# An antibody against a helical face of DoxX

The surface we are looking at was mostly helical: a ridge with prolines and charged side chains, an aromatic patch beside it, and a loop at the edge. It belonged to DoxX from Alphaproteobacteria, and the binder covering it was an antibody Fv. The structures were all modeled, so take every effect on binding as computed, not measured.

The target: MIKRGVRVLLALFYGYAGYAHIVRPEPFLAITPDWVPFPEAVIFWTGIAEIAGAIGLAQPFSMKLRQAAGIGLALYALCVWPANMNHFAMDMASEDGGLGLGYHLPRMIAQPVLIWLALWTGEVIGARRHSE

The starting antibody: VH: QVQLVQSGAEVKKPGASVKVSCKASGYTFPFGHMGWFRQAPGQGLEWIGDIQPLVGIANYNEIFKGKATMTADTSTNTAYMELSSLRSEDTAVYYCSRLDDQGTFDYWGQGTLVTVSS VL: DIQMTQRPDSLSASVGDRVTMSCKSSQSVYHFFSGIDFLTWYQQKPGQPPKLLIYWASKRQSGVPDRFSGSGSGTDFTFTISSLQPEDIATYYCQNYDFLTITFGQGTKVEIK

Computed backbone of the complex, before any changes:
């Protein structure tokens, strides 16, 4: 099943991302907006939340837990989007354009795709056809 | 005012072990990594490793694996580095330093001289 | 493992001279997600711990005089003192930051002629 495969890949993605937040937070801190309070704690707990979401999404024991993880990861992706917007704005304000539109535009588009994937693989939503 | 205060100088015999402490204040100790370094007399800085204090995950320089052990106690905001099977080549000043938001070591402890002699 | 090679190992210059030293990394220090070269320069005077001067290859730390500057990207980096002062006698280190390892260069010792 394609959905199960995508769910596993999404769980691996968030598990790795969460681990990276804990082991080497500094690249994430560098793009965190200045108005975020206690950024070190925010990045750490974000990492924990990503790992918890990955486990909840991937586990086979509870549909309710999987759905909760899908919702949680979708909300997380929505909340992280402003940080990515801040990095985009920082690069556009720089003289050399930073990483440029070729990097940032796909990244902006990827964020709503991640939101959808979290809800879909978490069994919260889907194009499931009920016959009957 | 970040402060890192290390334990005092130590004299050890070959084969012994030593545990250097680093007490932190003035920042959110549990969430930031603590690095450990050494500097032998007249030599450059050597990165031993760094540790995430809350969960205890550590990154070691390959040459110190099996020789150095880093731990942390978040209830006392203190990091520890233990060096085992000491040899005279381990005579050095040992430093702790916090890893900051820029990926740099911005505040350093005062250093702890460990002398290994027979 | 990333190796950091500094050149020269030592140098002598007169007060007021422009001093330049290099740092070469065996692998790029560029971080794709942040767009930042995580390379740092430190100054260490005898009997003292190191002092942070330059971060992200080219940004001066607060309180660091304008005569100190850094440049470069990827694997090749340069540190410059535009007008050497007597208080700049020290050893200068570059440092990488990577997912698995953090490595210091061997240092460049700066002396007055």
């Amino acid at each position: 099943m394609i959905k199960r495969g995508v769910r596993v890949l999404l769980a691996l993605f968030y598990g790795y991302a969460g681990y990276a937040h804990i082991v080497r937070p500094e690249p994430f801190l560098a793009i965190t907006p200045d108005w975020v309070p206690f950024p070190e704690a925010v990045i750490f707990w974000t990492g924990i939340a990503e790992i918890a979401g990955a486990i909840g999404l991937a586990q086979p024991f509870s549909m309710k837990l999987r759905q909760a993880a899908g919702i949680g990861l979708a909300l997380y992706a929505l909340c992280v989007w402003p940080a990515n917007m801040n990095h985009f704005a920082m690069d556009m304000a720089s003289e050399d354009g930073g990483l440029g539109l070729g990097y940032h535009l796909p990244r902006m588009i990827a964020q709503p795709v991640l939101i959808w994937l979290a809800l879909w693989t978490g069994e919260v939503i889907g194009a499931r056809r009920h016959s009957e | 005012q970040v402060q890192l205060v290390q334990s005092g100088a130590e004299v050890k015999k070959p084969g012994a072990s030593v545990k250097v402490s680093c007490k932190a204040s003035g920042y959110t100790f549990p969430f930031g990594h603590m690095g450990w370094f050494r500097q032998a007399p007249g030599q450059g800085l050597e990165w031993i490793g760094d540790i995430q204090p809350l969960v205890g995950i550590a990154n070691y320089n390959e040459i110190f694996k099996g020789k150095a052990t880093m731990t942390a106690d978040t209830s006392t905001n203190t990091a520890y580095m233990e060096l085992s099977s000491l040899r005279s080549e381990d005579t050095a000043v040992y430093y702790c330093s916090r890893l900051d938001d820029q990926g740099t070591f911005d505040y350093w402890g005062q250093g702890t001289l460990v002398t290994v002699s027979s | 493992d990333i190796q950091m090679t500094q050149r020269p190992d030592s140098l002598s210059a007169s007060v007021g001279d422009r001093v330049t030293m290099s740092c070469k990394s065996s692998q790029s220090v560029y971080h794709f997600f942040s767009g930042i070269d995580f390379l740092t320069w430190y100054q260490q005077k005898p009997g003292q711990p190191p002092k942070l001067l330059i971060y992200w290859a080219s940004k001066r730390q607060s309180g660091v005089p304008d005569r100190f500057s850094g440049s470069g990207s990827g694997t090749d980096f340069t540190f410059t003192i535009s007008s050497l002062q007597p208080e700049d006698i020290a050893t200068y280190y570059c440092q990488n930051y990577d997912f698995l390892t953090i490595t210091f260069g061997q240092g460049t010792k700066v002396e007055i002629k």

H: and L: mark the heavy and light chains, each numbered sequentially, and residues without a prefix belong to DoxX. Each variant was compared with its parent, the best design so far.

## The ridge and the aromatic patch

We begin with H:H33K + L:S34A. H:His33 lay against Val23 and Pro25, hydrogen bonding to the Val23 backbone, while L:Ser34 touched Pro27 and made a backbone hydrogen bond with His87. The pair likely disfavored complex formation, and strongly. No reliable pose emerged, but flexible lysine may replace a ring poorly, and alanine has no hydroxyl.

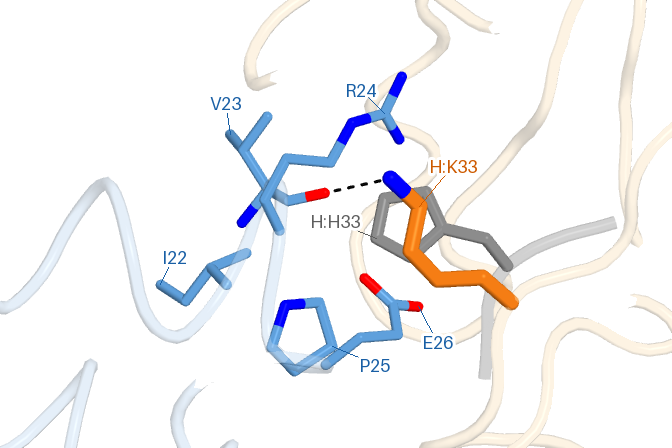
H:H33K near Val23 and Pro25, with the old side chain gray, the new one orange and target residues blue. Each close-up shows one of several predicted models, with close polar atoms joined by dashes; the text goes by what most predictions agree on, which may be fewer bonds.

In H:G103N + L:D98Q, H:Gly103 had grazed Glu26, and L:Asp98 had a backbone hydrogen bond with Arg24. Against the parent, the computed outcome was sharply negative for binding. The antibody could not be placed with confidence. Perhaps asparagine crowded the ridge, or the lost acid had complemented Arg24.

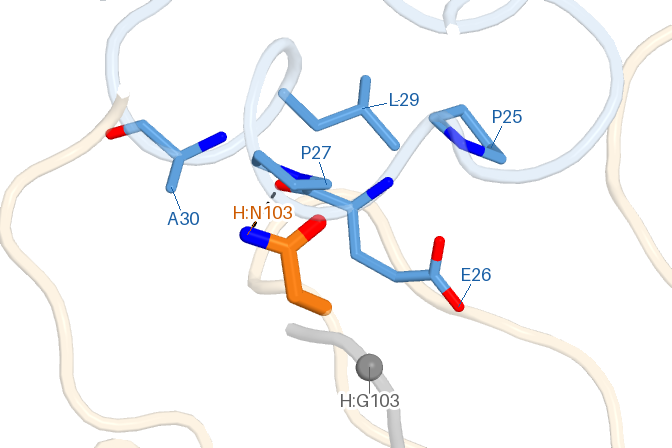
H:G103N with Glu26, Pro27 and Leu29.

Next came H:F31Q + H:D100E. H:Phe31 rested against Glu40, Ala41, Phe44 and Trp45, whereas H:Asp100 only brushed Glu26. Predicted binding went down. The pose was uncertain, though giving up a ring beside two target aromatics seems a plausible cost.

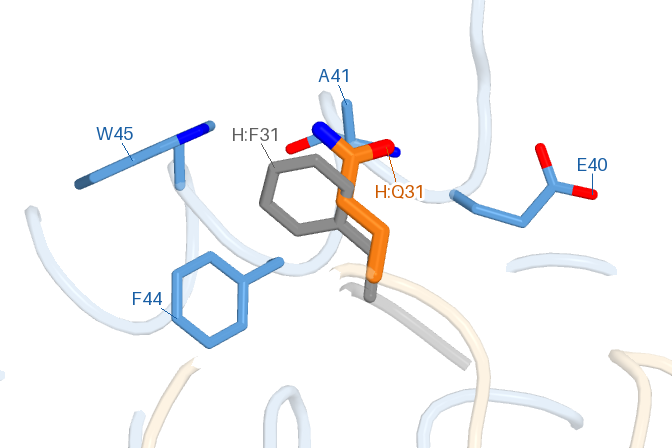
H:F31Q laid onto the parent's pose, with Glu40, Ala41, Phe44 and Trp45.

## The CDR3 loops, from Arg24 to Glu40

Now consider H:D101F + L:F33E + L:I36V + L:T101Y. H:Asp101 touched Leu29 and sat near the like charge of Glu40. L:Phe33 had a backbone hydrogen bond with Tyr103, while L:Ile36 and L:Thr101 skimmed Ala30 and Arg24, respectively. The set likely left complex formation about unchanged. H:Phe101 met Leu29, Pro39 and Glu40, but L:Glu33 lost the hydrogen bond and L:Val36 had no stable contact. Gains and losses may have canceled.

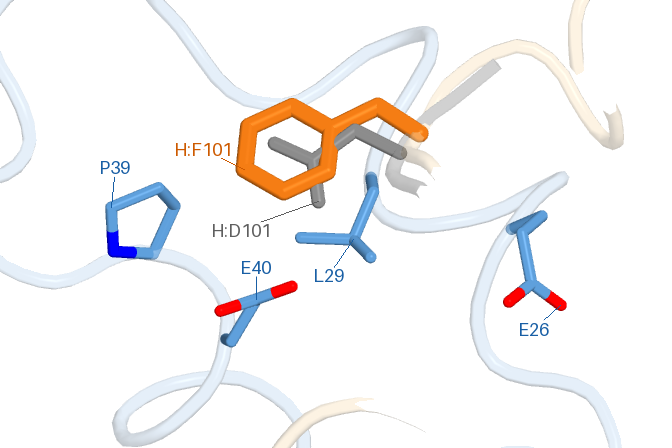
H:D101F among Leu29, Pro39 and Glu40.

H:G103S + L:I102V changed the glycine near Glu26 and an isoleucine lying against Arg24. The computed result was negative for binding. With no trustworthy pose, we cannot tell whether the added serine or the shortened isoleucine was responsible.

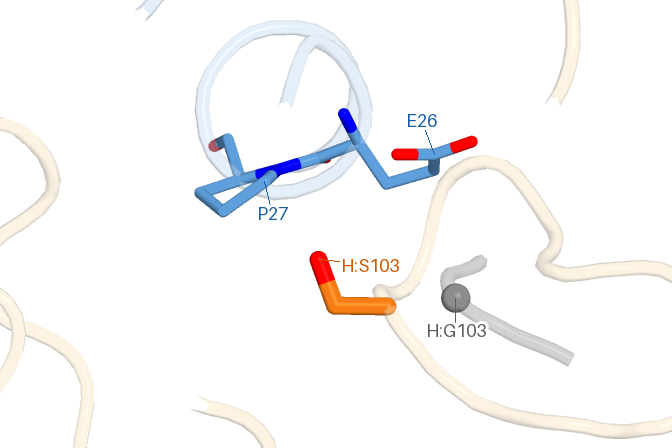
H:G103S beside Glu26 and Pro27.

Then came H:H33E + H:Q52I + L:Y97W + L:F99Y. Besides the histidine on Val23 and Pro25, this replaced H:Gln52 on Phe44, L:Tyr97 along Arg24, Glu26 and Pro27, and L:Phe99 against Tyr19, Ala20 and Arg24. Predicted binding fell steeply, and no dependable pose remained. Tryptophan may have disrupted the tyrosine's hydrogen bond to Glu26, but any of these mutations could have contributed.

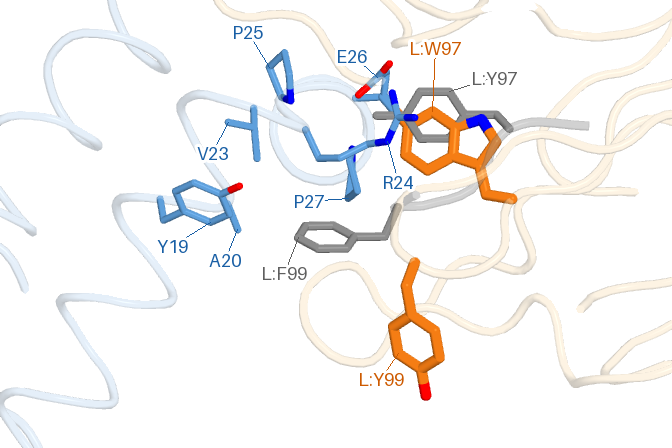
L:Y97W + L:F99Y with Tyr19, Ala20, Arg24, Glu26 and Pro27.

H:D101S changed only the aspartate that touched Leu29 near Glu40. It likely favored complex formation, and this variant became the parent. Serine kept the Leu29 contact without the negative charge, which suggests relief of repulsion. Phenylalanine had also removed that charge, but its bulk or its companion mutations may have masked the benefit.

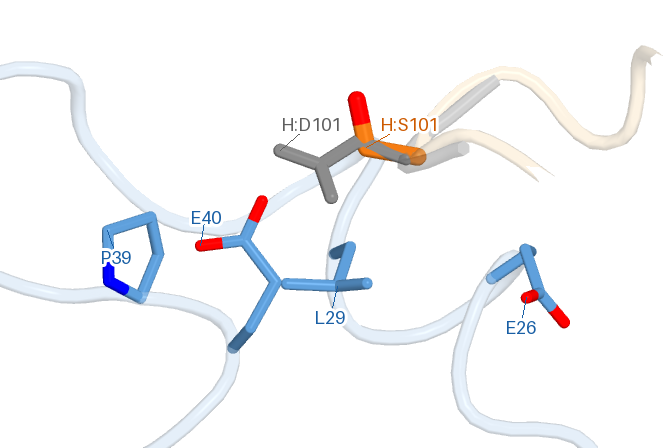
H:D101S near Leu29 and Glu40.

In H:Q102H + L:F99G, the glutamine had no stable target contact, while the phenylalanine covered Tyr19, Ala20 and Arg24. The computed outcome was positive for binding, and both were carried forward. H:His102 just reached Ala30, and L:Gly99 kept only a backbone hydrogen bond with Arg24. Elsewhere, H:Ser101 traded Leu29 for a backbone hydrogen bond with Glu40, L:Phe33 settled onto Pro27, and H:His33 lost its bond to Val23. The antibody may have reseated itself, though the contacts alone do not explain the gain.

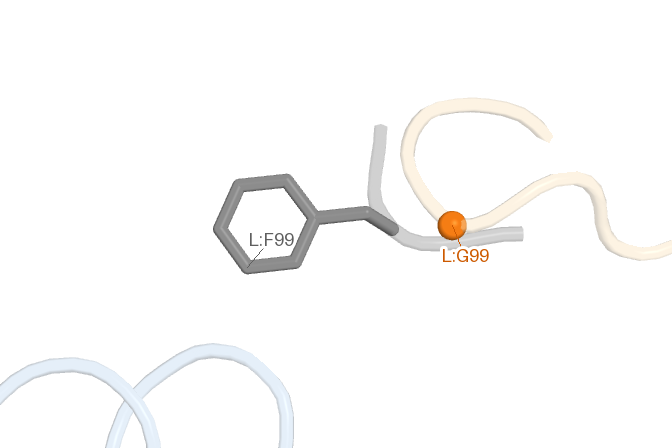
L:F99G, with the parent laid onto the new pose and no target residue near enough to draw.

## The heavy chain across Glu26 and Phe44

H:F31V + H:L99W + H:S101A + L:F38V spanned the interface. H:Phe31 occupied the aromatic patch, H:Leu99 touched Glu26, H:Ser101 adjoined Pro39 and Glu40, and L:Phe38 covered Glu26, Pro27 and Ala30. Predicted binding dropped sharply. No convincing pose was found, perhaps because two rings were removed while a bulky one was forced against the ridge.

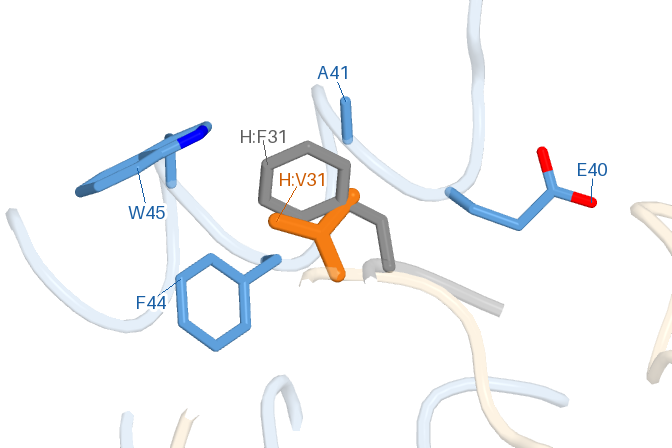
H:F31V facing Glu40, Ala41, Phe44 and Trp45.

Take H:N59R + H:G103Q. H:Asn59 by now touched Arg24 and hydrogen bonded to the Val23 backbone, while H:Gly103 grazed Glu26 and Leu29. This pair likely disfavored complex formation by a wide margin. H:Arg59 gained a salt bridge with Glu26, but lost the Val23 bond and brought positive charge near Arg24. H:Gln103 pressed against Glu26, Leu29 and Ala30, and L:Phe38 left Pro27. Repulsion or crowding may have outweighed the new contacts.

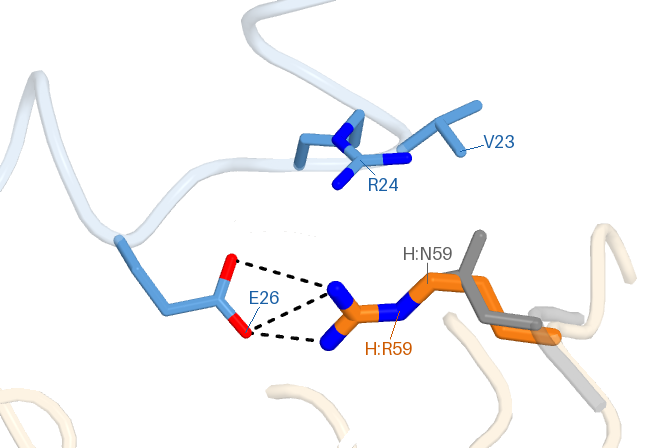
H:N59R with Val23, Arg24 and Glu26.

In H:F31Y + H:G32N + H:V55A + L:Y97H, H:Phe31 had filled the aromatic patch, H:Gly32 had skimmed Glu40, H:Val55 had touched Phe44, and L:Tyr97 had hydrogen bonded to Glu26. The computed outcome was positive for binding, giving a new parent. H:Tyr31 kept the ring's contacts and added a hydrogen bond to Trp45, and H:Asn32 made one to Glu40. H:Ala55 still reached Phe44, while L:His97 held Glu26 and touched Arg24. Adding polar bonds while preserving packing plausibly helped, although no mutation was tested alone.

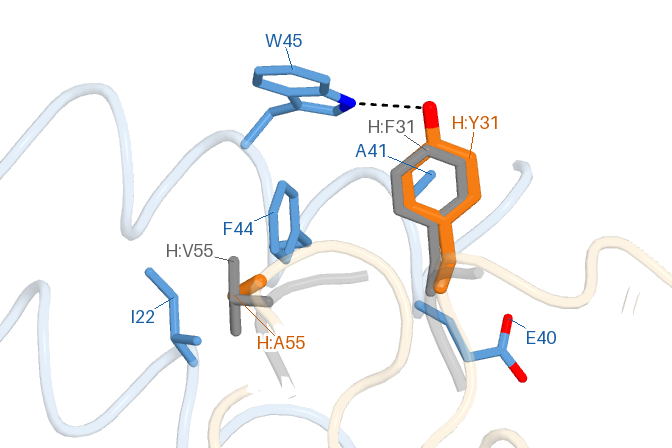
H:F31Y + H:V55A with Glu40, Ala41, Phe44 and Trp45.

H:A55L enlarged that alanine beside Phe44. Predicted binding stayed about where it was, and alanine remained. Leucine additionally reached Ile22, while L:Ile36 slipped off Ala30. This position seemed tolerant of different aliphatic sizes.

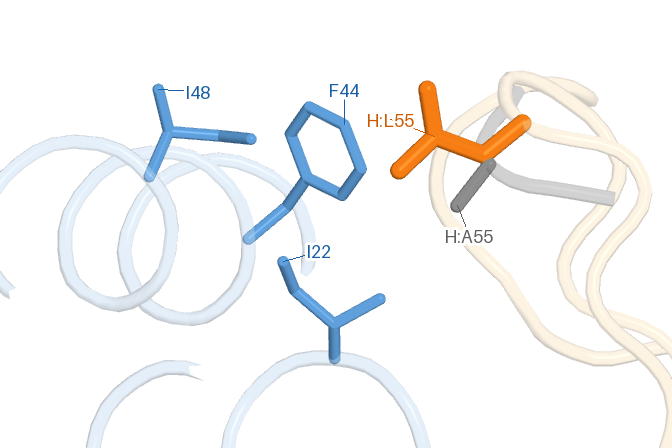
H:A55L near Ile22 and Phe44.

## The CDR1 loops

L:F32I replaced a ring that scarcely reached the target's Leu99. It likely left complex formation unaffected and was not kept. Isoleucine made the same glancing contact, so the ring probably contributed little.

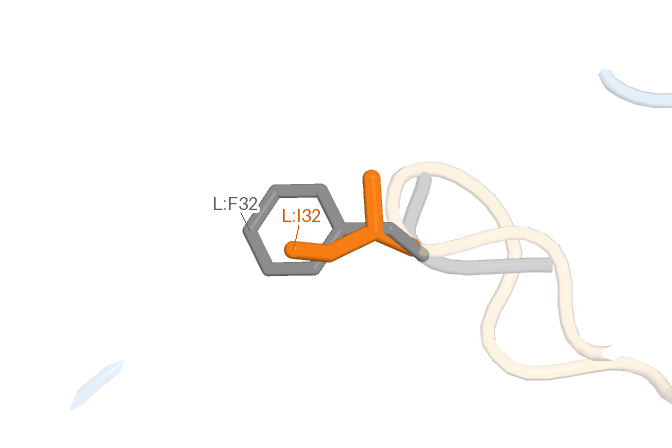
L:F32I, with no target residue near enough to draw.

With H:Y31E + H:H33V, we return to the tyrosine bonded to Trp45 and the histidine over Val23 and Pro25, now bonded to the Ile22 backbone. The computed outcome was heavily negative for binding. H:Glu31 retained only Ala41 and Phe44, H:Val33 only Pro25, and H:Asn32 lost its bond to Glu40. Neither replacement reproduced a ring's packing or hydrogen bonding, and glutamate may also have repelled Glu40.

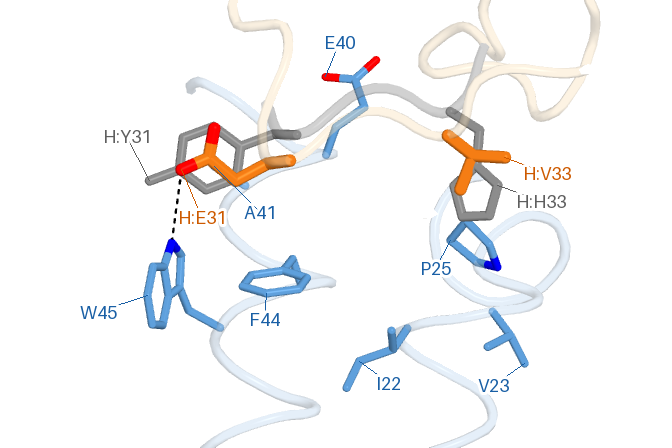
H:Y31E + H:H33V with Ile22, Val23, Pro25, Glu40, Phe44 and Trp45.

L:Y30I changed a tyrosine resting on the target's Leu99. Predicted binding held about level, and the parent stayed. Isoleucine made no lasting contact, suggesting that this edge mattered little.

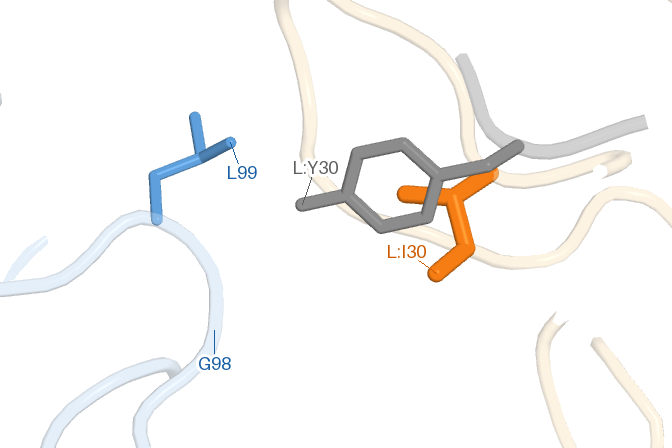
L:Y30I near the target's Gly98 and Leu99.

## What this surface asks of a binder

The best design overall carried H:F31Y + H:G32N + H:V55A + H:D101S + H:Q102H + L:Y97H + L:F99G. It was predicted to bind far better than the start, with moderate confidence in its interface.

Its sequence: VH: QVQLVQSGAEVKKPGASVKVSCKASGYTFPYNHMGWFRQAPGQGLEWIGDIQPLAGIANYNEIFKGKATMTADTSTNTAYMELSSLRSEDTAVYYCSRLDSHGTFDYWGQGTLVTVSS VL: DIQMTQRPDSLSASVGDRVTMSCKSSQSVYHFFSGIDFLTWYQQKPGQPPKLLIYWASKRQSGVPDRFSGSGSGTDFTFTISSLQPEDIATYYCQNHDGLTITFGQGTKVEIK

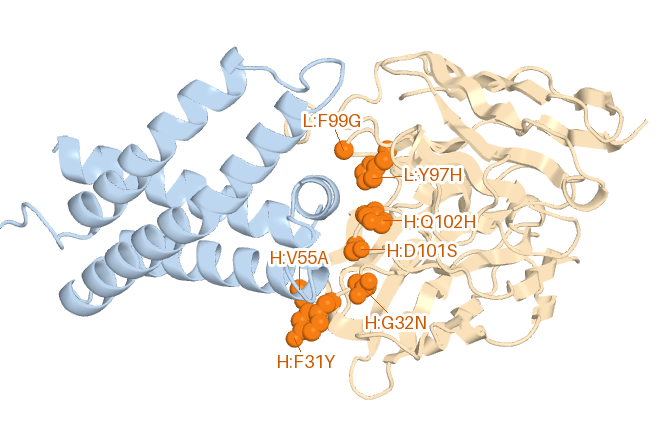
The final complex, with the target pale blue, the binder pale orange and side chains that differ from the start as orange spheres.

The predictions favored an aromatic at H:31 against Phe44 and Trp45, and neutral polar neighbors for Glu40: asparagine at H:32 and serine at H:101. On the ridge, the favored arrangement had H:His33 over Val23 and Pro25, H:Asn59 bonded to the Val23 backbone, H:Asp50 paired with Arg24, L:His97 bonded to Glu26, and L:Phe33 and L:Phe38 on Pro27. H:55 accepted alanine or leucine, and L:30 and L:32 tolerated isoleucine.

The predictions argued against acid near Glu40, most directly through H:D101S. They also cautioned against positive charge beside Arg24, losing the ring at H:31, replacing H:His33, or adding a side chain at H:Gly103. Those warnings are less certain, because each came from mutations made in combination.